# Fitting an antibody to the KH domain of ribosomal protein uS3

A surface that mixes nonpolar side chains with charges and exposed backbone poses a double problem: a partner must cover the oily parts while replacing the hydrogen bonds that polar groups make with water. Here the surface belongs to the KH type-2 domain of small ribosomal subunit protein uS3 from *Encephalitozoon cuniculi*, and the partner is an antibody Fv. Every structure and outcome below is computed, not measured.

Target: LKEFFEKALVNEGFSTMELRMQETPIKIILKVAKPHEAIGEKKFRLRQFQHLAAQRLEVPDESVEIVVEKVH

Starting Fv: VH: QVQLVQSGAEVKKPGASVKVSCKASGYIFTDRNINWMRQAPGQGLEWMGWIVPELGVAKYADKFQGRVTFTLDTSISTAYMELSRLRSDDTAVYYCARLPYGDEPKSYWGQGTLVTVSS VL: DVVMTQSPLSLPVTLGQPASISCRSSQSVLASDGENYLHWYLQKPGQSPQLLIYKGSNRASGVPDRFSGSGSGTDFTLKISRVEAEDVGVYYCMQGAQSPITFGQGTKLEIK

Predicted complex (target, then binder):
């Protein structure tokens, strides 16, 4: 999963991924240099990331929340 | 043929810990989550949590948070459930399982491991 | 938590007669992908649970066509068109739409 985001977000300056399994929904925090580009127009990219992460975790999309944070 | 084979029955005293193993075969171990359930004698099924073998991360049901730990040994395709500070009401059959996901037309359960906690 | 409520909890049935088991959830198990994350298991005496129906209405591999599932959202039904002796056991519904995964109380099917 981390390897996927690392490759998908190379142009947005991917730094790290934090996975918070015990939260409901499960929270994935992506730290990038360019958060607006990672989210995409009308959160389109964000929803794609949510779907892929949910599939990998074997849960419905609603059970995963992607949070994009800026790294300085 | 997918199989989940669990370790044998255990008798424990209150306050002890138990570790149940679940050996998977017939598929790539890191491809699917392993869920843990238990069933007290004469009672229904209760979900304890699951682990993602590729990532080594787990989610625990709130009731068991702080007492249960799921671990893995990927070199032998084995998952473990350890339950600590045992009480008499932890007496149950413990199951590991691959639960339904996507269009997979089967679910695979271990044979169950009876853990008896008695003074 | 999504509470799964089965009825009846005890179901004596004459061989060859139909049987019906209801499962209701306290919240919808219909996810945004349009799928009902509701599954039915049979636990025969002394055995591990075995999958009968997944995603509300799909028969699992090797399950006879006398078993059928129906329903959507919060109300689900498992039907057995003709009960056979091998159908004895406890039937559970299970939801996977929300964490924690939860089971119904079980319905014990017996031949009378």
């Amino acid at each position: 999963l981390k390897e996927f985001f690392e490759k998908a977000l190379v142009n947005e300056g991917f730094s790290t991924m934090e996975l918070r399994m015990q939260e409901t929904p499960i929270k994935i925090i992506l730290k990038v240099a360019k958060p607006h580009e990672a989210i995409g127009e009308k959160k389109f990219r964000l929803r794609q990331f949510q779907h892929l992460a949910a599939q990998r975790l074997e849960v419905p999309d609603e059970s995963v929340e992607i949070v994009v944070e800026k790294v300085h | 043929q997918v199989q989940l084979v669990q370790s044998g029955a255990e008798v424990k005293k209150p306050g002890a810990s138990v570790k149940v193993s679940c050996k998977a075969s017939g598929y790539i171990f890191t491809d699917r989550n392993i869920n843990w359930m238990r069933q007290a004698p004469g009672q229904g099924l209760e979900w304890m949590g699951w682990i993602v073998p590729e990532l080594g991360v787990a989610k625990y049901a709130d009731k068991f948070q702080g007492r249960v730990t799921f671990t893995l040994d990927t070199s032998i395709s084995t998952a473990y459930m350890e339950l600590s500070r045992l009480r008499s009401d932890d007496t149950a059959v413990y199951y590991c399982a691959r639960l339904p996901y996507g269009d997979e037309p089967k679910s695979y359960w271990g044979q169950g491991t009876l853990v008896t906690v008695s003074s | 938590d999504v509470v799964m409520t089965q009825s009846p909890l005890s179901l004596p049935v004459t061989l060859g007669q139909p049987a019906s088991i209801s499962c209701r959830s306290s919240q919808s198990v219909l996810a945004s992908d349009g799928e009902n994350y509701l599954h039915w298991y049979l636990q025969k005496p002394g055995q591990s649970p075995q999958l009968l129906i997944y995603k509300g209405s799909n028969r699992a591999s090797g399950v006879p066509d006398r078993f059928s599932g129906s329903g959507s959202g919060t109300d689900f039904t498992l039907k057995i068109s003709r009960v056979e002796a091998e159908d004895v056991g406890v039937y559970y519904c299970m939801q996977g739409a929300q964490s924690p995964i939860t089971f119904g109380q079980g319905t014990k099917l017996e031949i009378k």

Numbering runs sequentially along each chain. Antibody residues are marked heavy or light; unmarked residues belong to the target. Each candidate derives from the best design so far, the parent.

## Heavy glutamate 54 to aspartate; light glutamate 35 to asparagine and isoleucine 101 to tryptophan

Heavy Glu54 forms a salt bridge with Arg56, while neither light residue makes steady contact. The predicted effect on binding is neutral, and the parent stays. The shorter acid keeps the bridge, and light Trp101 reaches Val59 without evident net benefit.

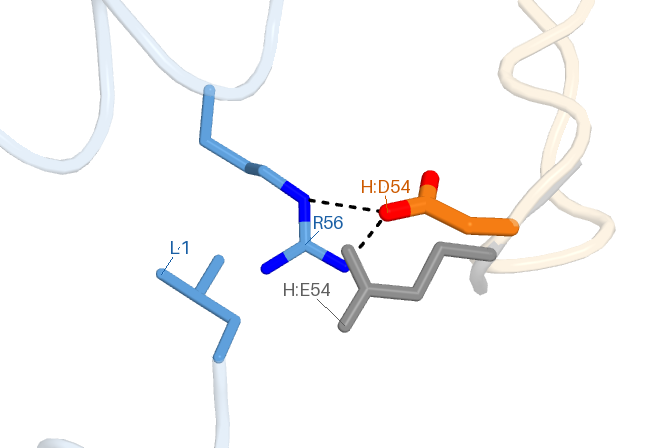
Heavy glutamate 54 to aspartate near Leu1 and Arg56, with the old side chain gray, the new orange and the target blue. Throughout, dashed lines are the polar contacts of just the one model drawn; the description keeps to bonds found in a majority of the models.

## Heavy leucine 55 to lysine, lysine 59 to valine and tyrosine 101 to aspartate

Heavy Leu55 touches Leu1, and heavy Tyr101 lies against Gln55 and Glu58. Heavy Lys59 hydrogen-bonds to Thr24 and the backbone of Met21 and Glu23. Predicted binding falls far below the parent's, and no reliable complex emerges. Valine cannot supply those hydrogen bonds, and aspartate may repel Glu58, but the causes cannot be separated.

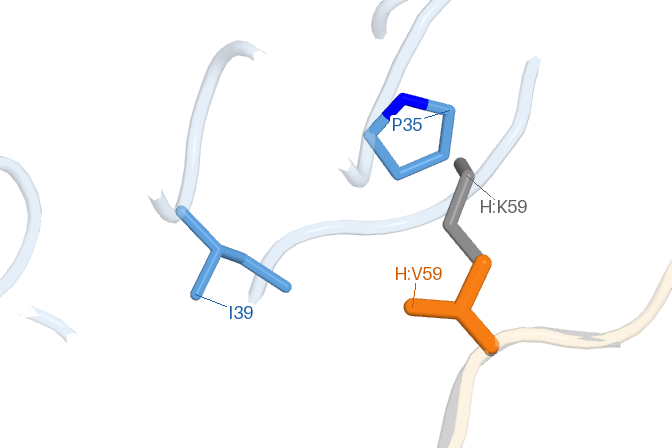
Heavy lysine 59 to valine near Pro35 and Ile39, with the parent overlaid on the new pose.

## Heavy arginine 32 to glutamate, asparagine 33 to leucine and valine 57 to isoleucine

Heavy Arg32 pairs with Glu58, heavy Asn33 hydrogen-bonds to Glu58 and the Leu57 backbone, and heavy Val57 covers Leu19 and Met21. This candidate's modelled binding is far worse. Its placement is uncertain; charge reversal beside Glu58 and loss of the amide are plausible causes.

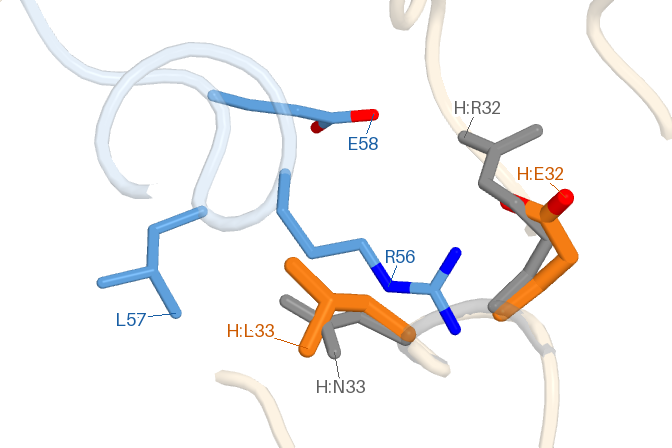
Heavy arginine 32 to glutamate and asparagine 33 to leucine near Arg56, Leu57 and Glu58, with the parent overlaid on the new pose.

## Heavy lysine 59 to arginine and tyrosine 101 to phenylalanine

The lysine bonds to the Met21–Thr24 loop, and the tyrosine meets Gln55 and Glu58. The predicted effect is an improvement, making this the parent. Heavy Arg59 keeps the hydrogen bonds and adds contact with Gln22. Heavy Phe101 also reaches Val59, perhaps because a ring without a hydroxyl settles more readily against nonpolar surface.

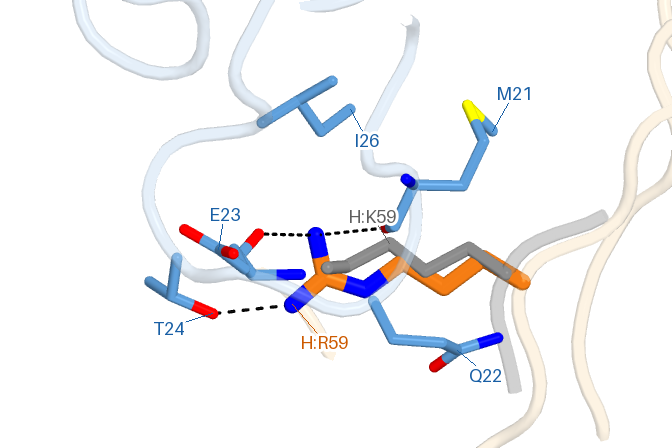
Heavy lysine 59 to arginine beside Met21–Thr24 and Ile26.

## Heavy asparagine 33 to tyrosine and leucine 55 to valine

The asparagine holds Leu57 and Glu58, and the leucine contacts Leu1. Computation places this candidate far below the parent, with no dependable binding mode. A bulky ring probably cannot fit where the small amide meets target backbone, though the valine may contribute.

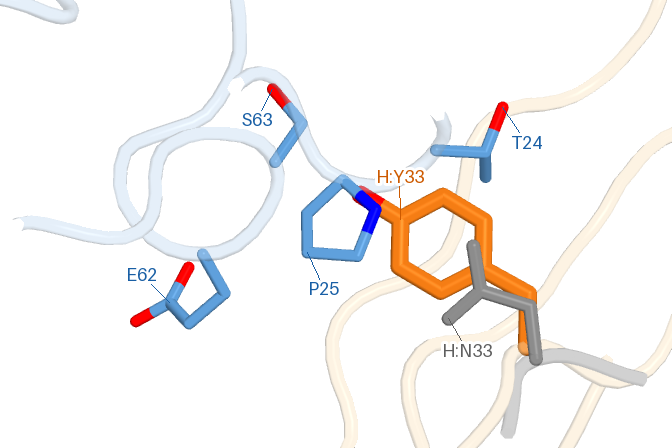
Heavy asparagine 33 to tyrosine near Thr24, Pro25, Glu62 and Ser63, with the parent overlaid on the new pose.

## Heavy arginine 32 to asparagine

The arginine rests against Glu58 in a salt bridge. The candidate's expected binding is worse than the parent's. Asparagine still hydrogen-bonds to Glu58, and the light Ala97 backbone gains a bond to Ser63, but these apparently cannot replace the charge pair.

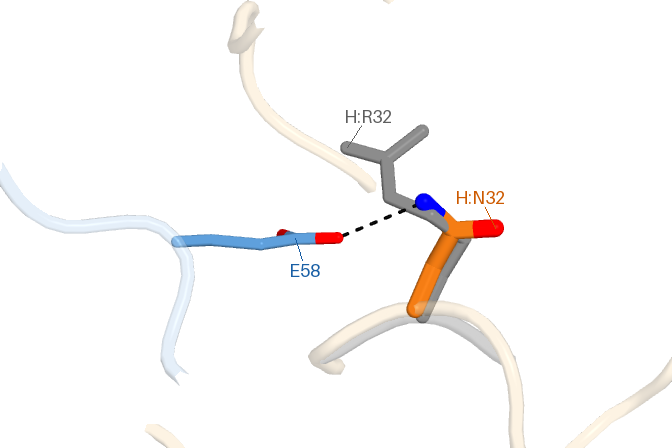
Heavy arginine 32 to asparagine beside Glu58.

## Heavy arginine 59 to lysine

The arginine engages Met21 through Thr24. The computed effect of reverting it is neutral, so the parent stays. Lysine keeps only the backbone hydrogen bonds, which seem sufficient. The earlier gain therefore probably comes mainly from heavy Phe101.

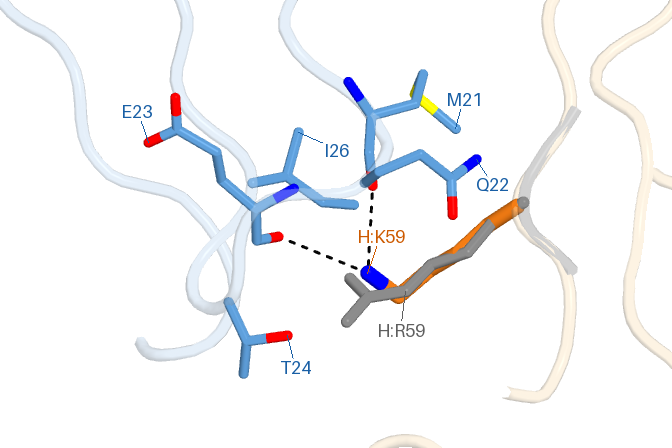
Heavy arginine 59 to lysine beside Met21–Thr24 and Ile26.

## Heavy tryptophan 50 to valine and phenylalanine 101 to glutamine

The tryptophan spans Met21, Ile26, Leu57 and Val59, while the phenylalanine covers Gln55, Glu58 and Val59. Prediction puts this candidate far below the parent and yields no trustworthy arrangement. Removing both rings likely sacrifices too much nonpolar contact.

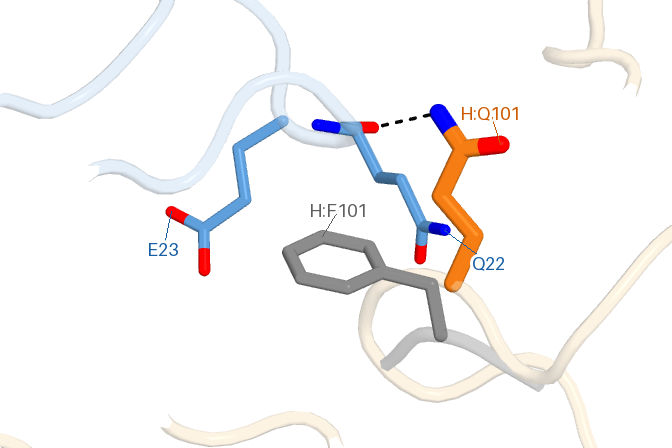
Heavy phenylalanine 101 to glutamine near Gln22 and Glu23, with the parent overlaid on the new pose.

## Heavy glutamate 54 to aspartate and arginine 59 to lysine

The glutamate bonds to Arg56 and the Leu1 backbone, the arginine to the Met21–Thr24 loop. Modelled binding is equivalent, and the parent is retained. The salt bridge and the bonds to the loop's backbone survive, suggesting that charge matters more here than length.

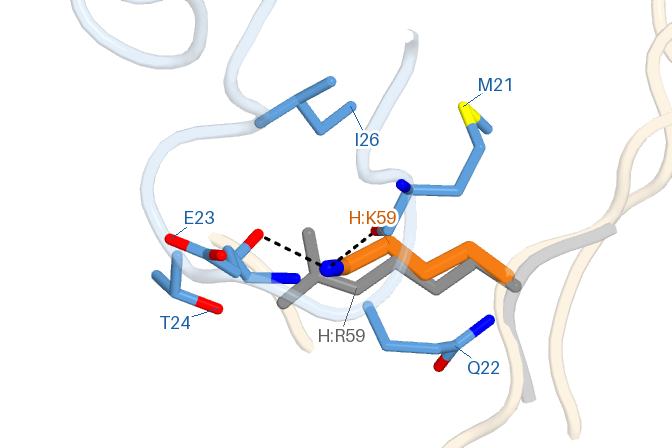
Heavy arginine 59 to lysine facing Met21–Thr24 and Ile26.

## Light isoleucine 101 to phenylalanine

The isoleucine has no lasting contact with the target. The predicted effect is neutral, leaving the parent unchanged. Phenylalanine likewise finds no partner, so its extra surface seems to go unused.

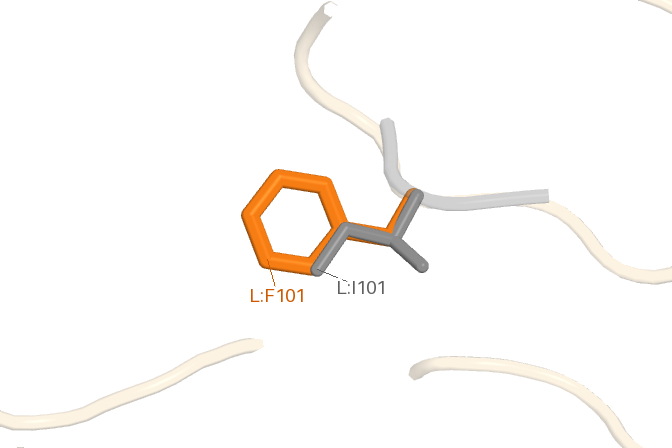
Light isoleucine 101 to phenylalanine, with no target residue close enough to draw.

## Heavy valine 52 to tyrosine and glutamate 104 to aspartate; light alanine 31 to arginine

Heavy Val52 touches Leu57, heavy Glu104 has no steady partner, and light Ala31 grazes Pro60 and Glu62. Computed binding is slightly above the parent's, and all three replacements carry forward. Heavy Tyr52 meets Arg56 and Leu57, light Arg31 lies against Pro60 and Glu62, and heavy Asp104 remains unengaged. Contacts lost elsewhere, with Leu1, Leu19 and Val59, may offset part of the gain.

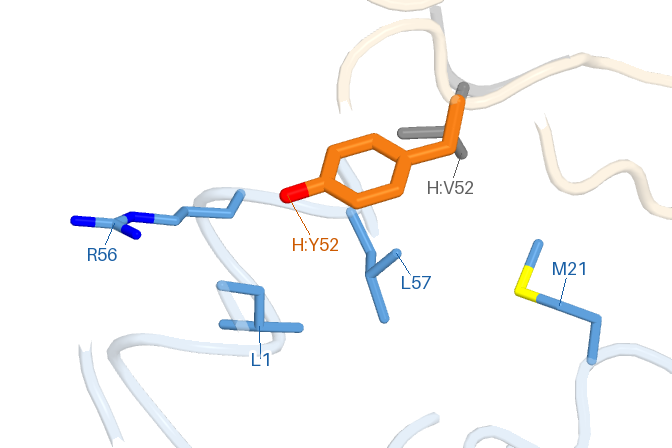
Heavy valine 52 to tyrosine among Leu1, Met21, Arg56 and Leu57.

## Heavy aspartate 31 to tyrosine, tryptophan 50 to asparagine and valine 57 to methionine

Heavy Asp31 brushes Glu58, heavy Trp50 covers Met21, Ile26 and Leu57, and heavy Val57 touches Met21. This candidate is predicted to bind worse. Heavy Met57 adds Leu19, but heavy Tyr31 stays marginal, heavy Asn50 disengages, and framework hydrogen bonds to Gln22 vanish. Losing the indole is a likely cause, though it is not tested alone.

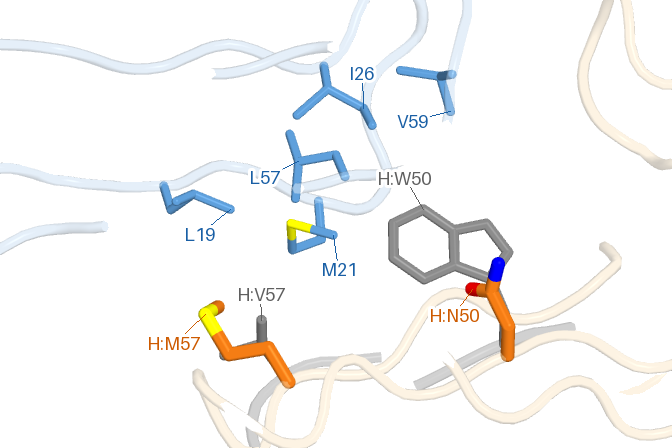
Heavy tryptophan 50 to asparagine and valine 57 to methionine near Leu19, Met21, Ile26, Leu57 and Val59.

## Light serine 99 to leucine

The serine makes no persistent contact. The modelled effect is an improvement, and this candidate becomes the parent. Light Leu99 reaches Val59, and heavy Trp50 trades its previous partners for that same residue. Heavy Tyr52 gains Met21, and heavy Val57 regains Leu19. The benefit plausibly reflects this wider hydrophobic repacking.

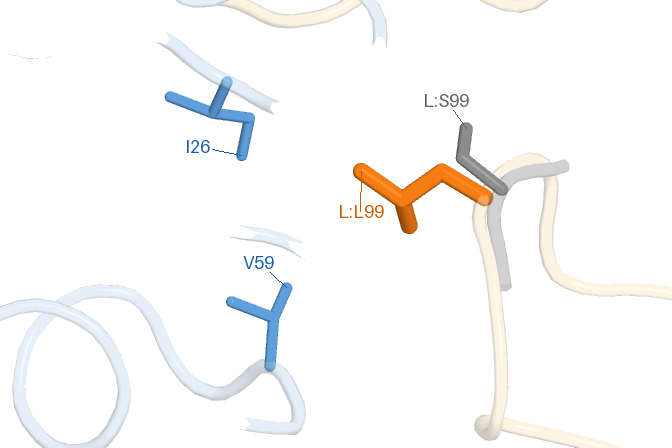
Light serine 99 to leucine near Ile26 and Val59.

## Heavy phenylalanine 101 to tyrosine

The phenylalanine contacts Gln55, Glu58 and Val59. Prediction places the replacement below the parent. Tyrosine retains only Glu58, and light Leu99 also loses Val59. The hydroxyl, which is costly to bury, probably shifts the ring and disturbs nearby packing.

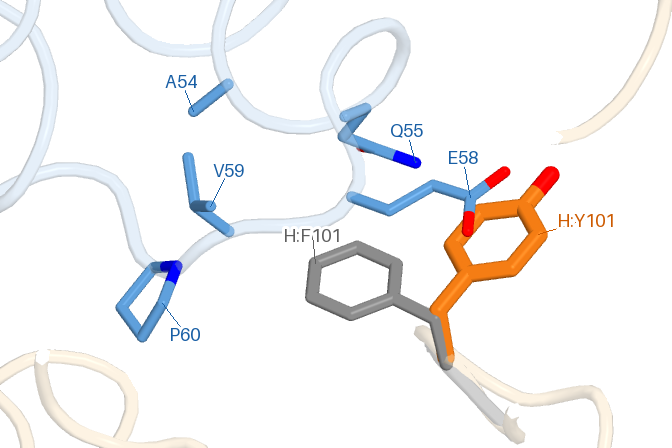
Heavy phenylalanine 101 to tyrosine near Ala54, Gln55, Glu58, Val59 and Pro60.

## Heavy tyrosine 52 to valine and arginine 59 to lysine; light arginine 31 to alanine

Heavy Tyr52 covers Leu19, Met21 and Leu57, heavy Arg59 holds the Met21–Thr24 loop, and light Arg31 meets Pro60 and Glu62. Expected binding is worse, so the parent stands. Valine and alanine only skim the target, whereas lysine keeps the hydrogen bonds. Since lysine alone is neutral in an earlier parent, the loss probably lies with one or both of the other replacements.

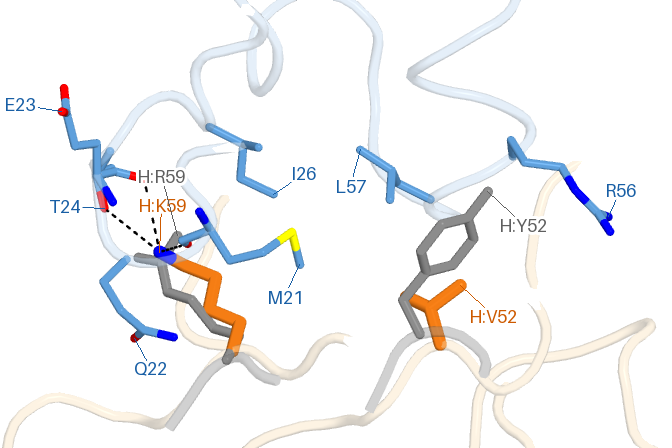
Heavy tyrosine 52 to valine and arginine 59 to lysine near Met21–Thr24, Ile26, Arg56 and Leu57.

## The resulting design and the demands of the site

The best design carries heavy Tyr52, Arg59, Phe101 and Asp104 with light Arg31 and Leu99. Its interface is confidently modelled, and its predicted binding is far better than that of the starting Fv.

Final Fv: VH: QVQLVQSGAEVKKPGASVKVSCKASGYIFTDRNINWMRQAPGQGLEWMGWIYPELGVARYADKFQGRVTFTLDTSISTAYMELSRLRSDDTAVYYCARLPFGDDPKSYWGQGTLVTVSS VL: DVVMTQSPLSLPVTLGQPASISCRSSQSVLRSDGENYLHWYLQKPGQSPQLLIYKGSNRASGVPDRFSGSGSGTDFTLKISRVEAEDVGVYYCMQGAQLPITFGQGTKLEIK

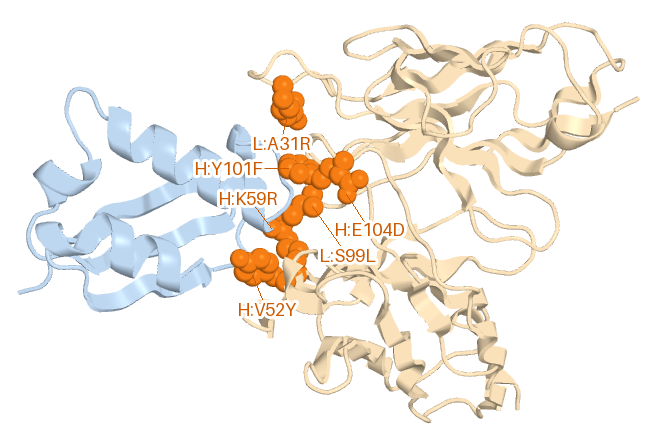
The final complex, with the target pale blue, the antibody pale orange and the changed side chains as orange spheres.

The predictions favor aromatic and aliphatic cover for the target's nonpolar residues. Heavy Trp50, heavy Phe101 and light Leu99 gather around Val59, while heavy Tyr52 and heavy Val57 lie over Leu19 and Met21.

Around this core they favor complementary polar groups: heavy Arg32 for Glu58, the compact heavy Asn33 for the Leu57 backbone, either acid at heavy 54 for Arg56, and arginine or lysine at heavy 59 for the Met21 and Glu23 backbone. A long side chain at light 31 may help at Pro60 and Glu62.

Single replacements argue against removing the charge at heavy 32 or adding a hydroxyl at heavy 101. Combined replacements warn, less specifically, against bulk at heavy 33, small residues at heavy 50 and a nonpolar residue at heavy 59.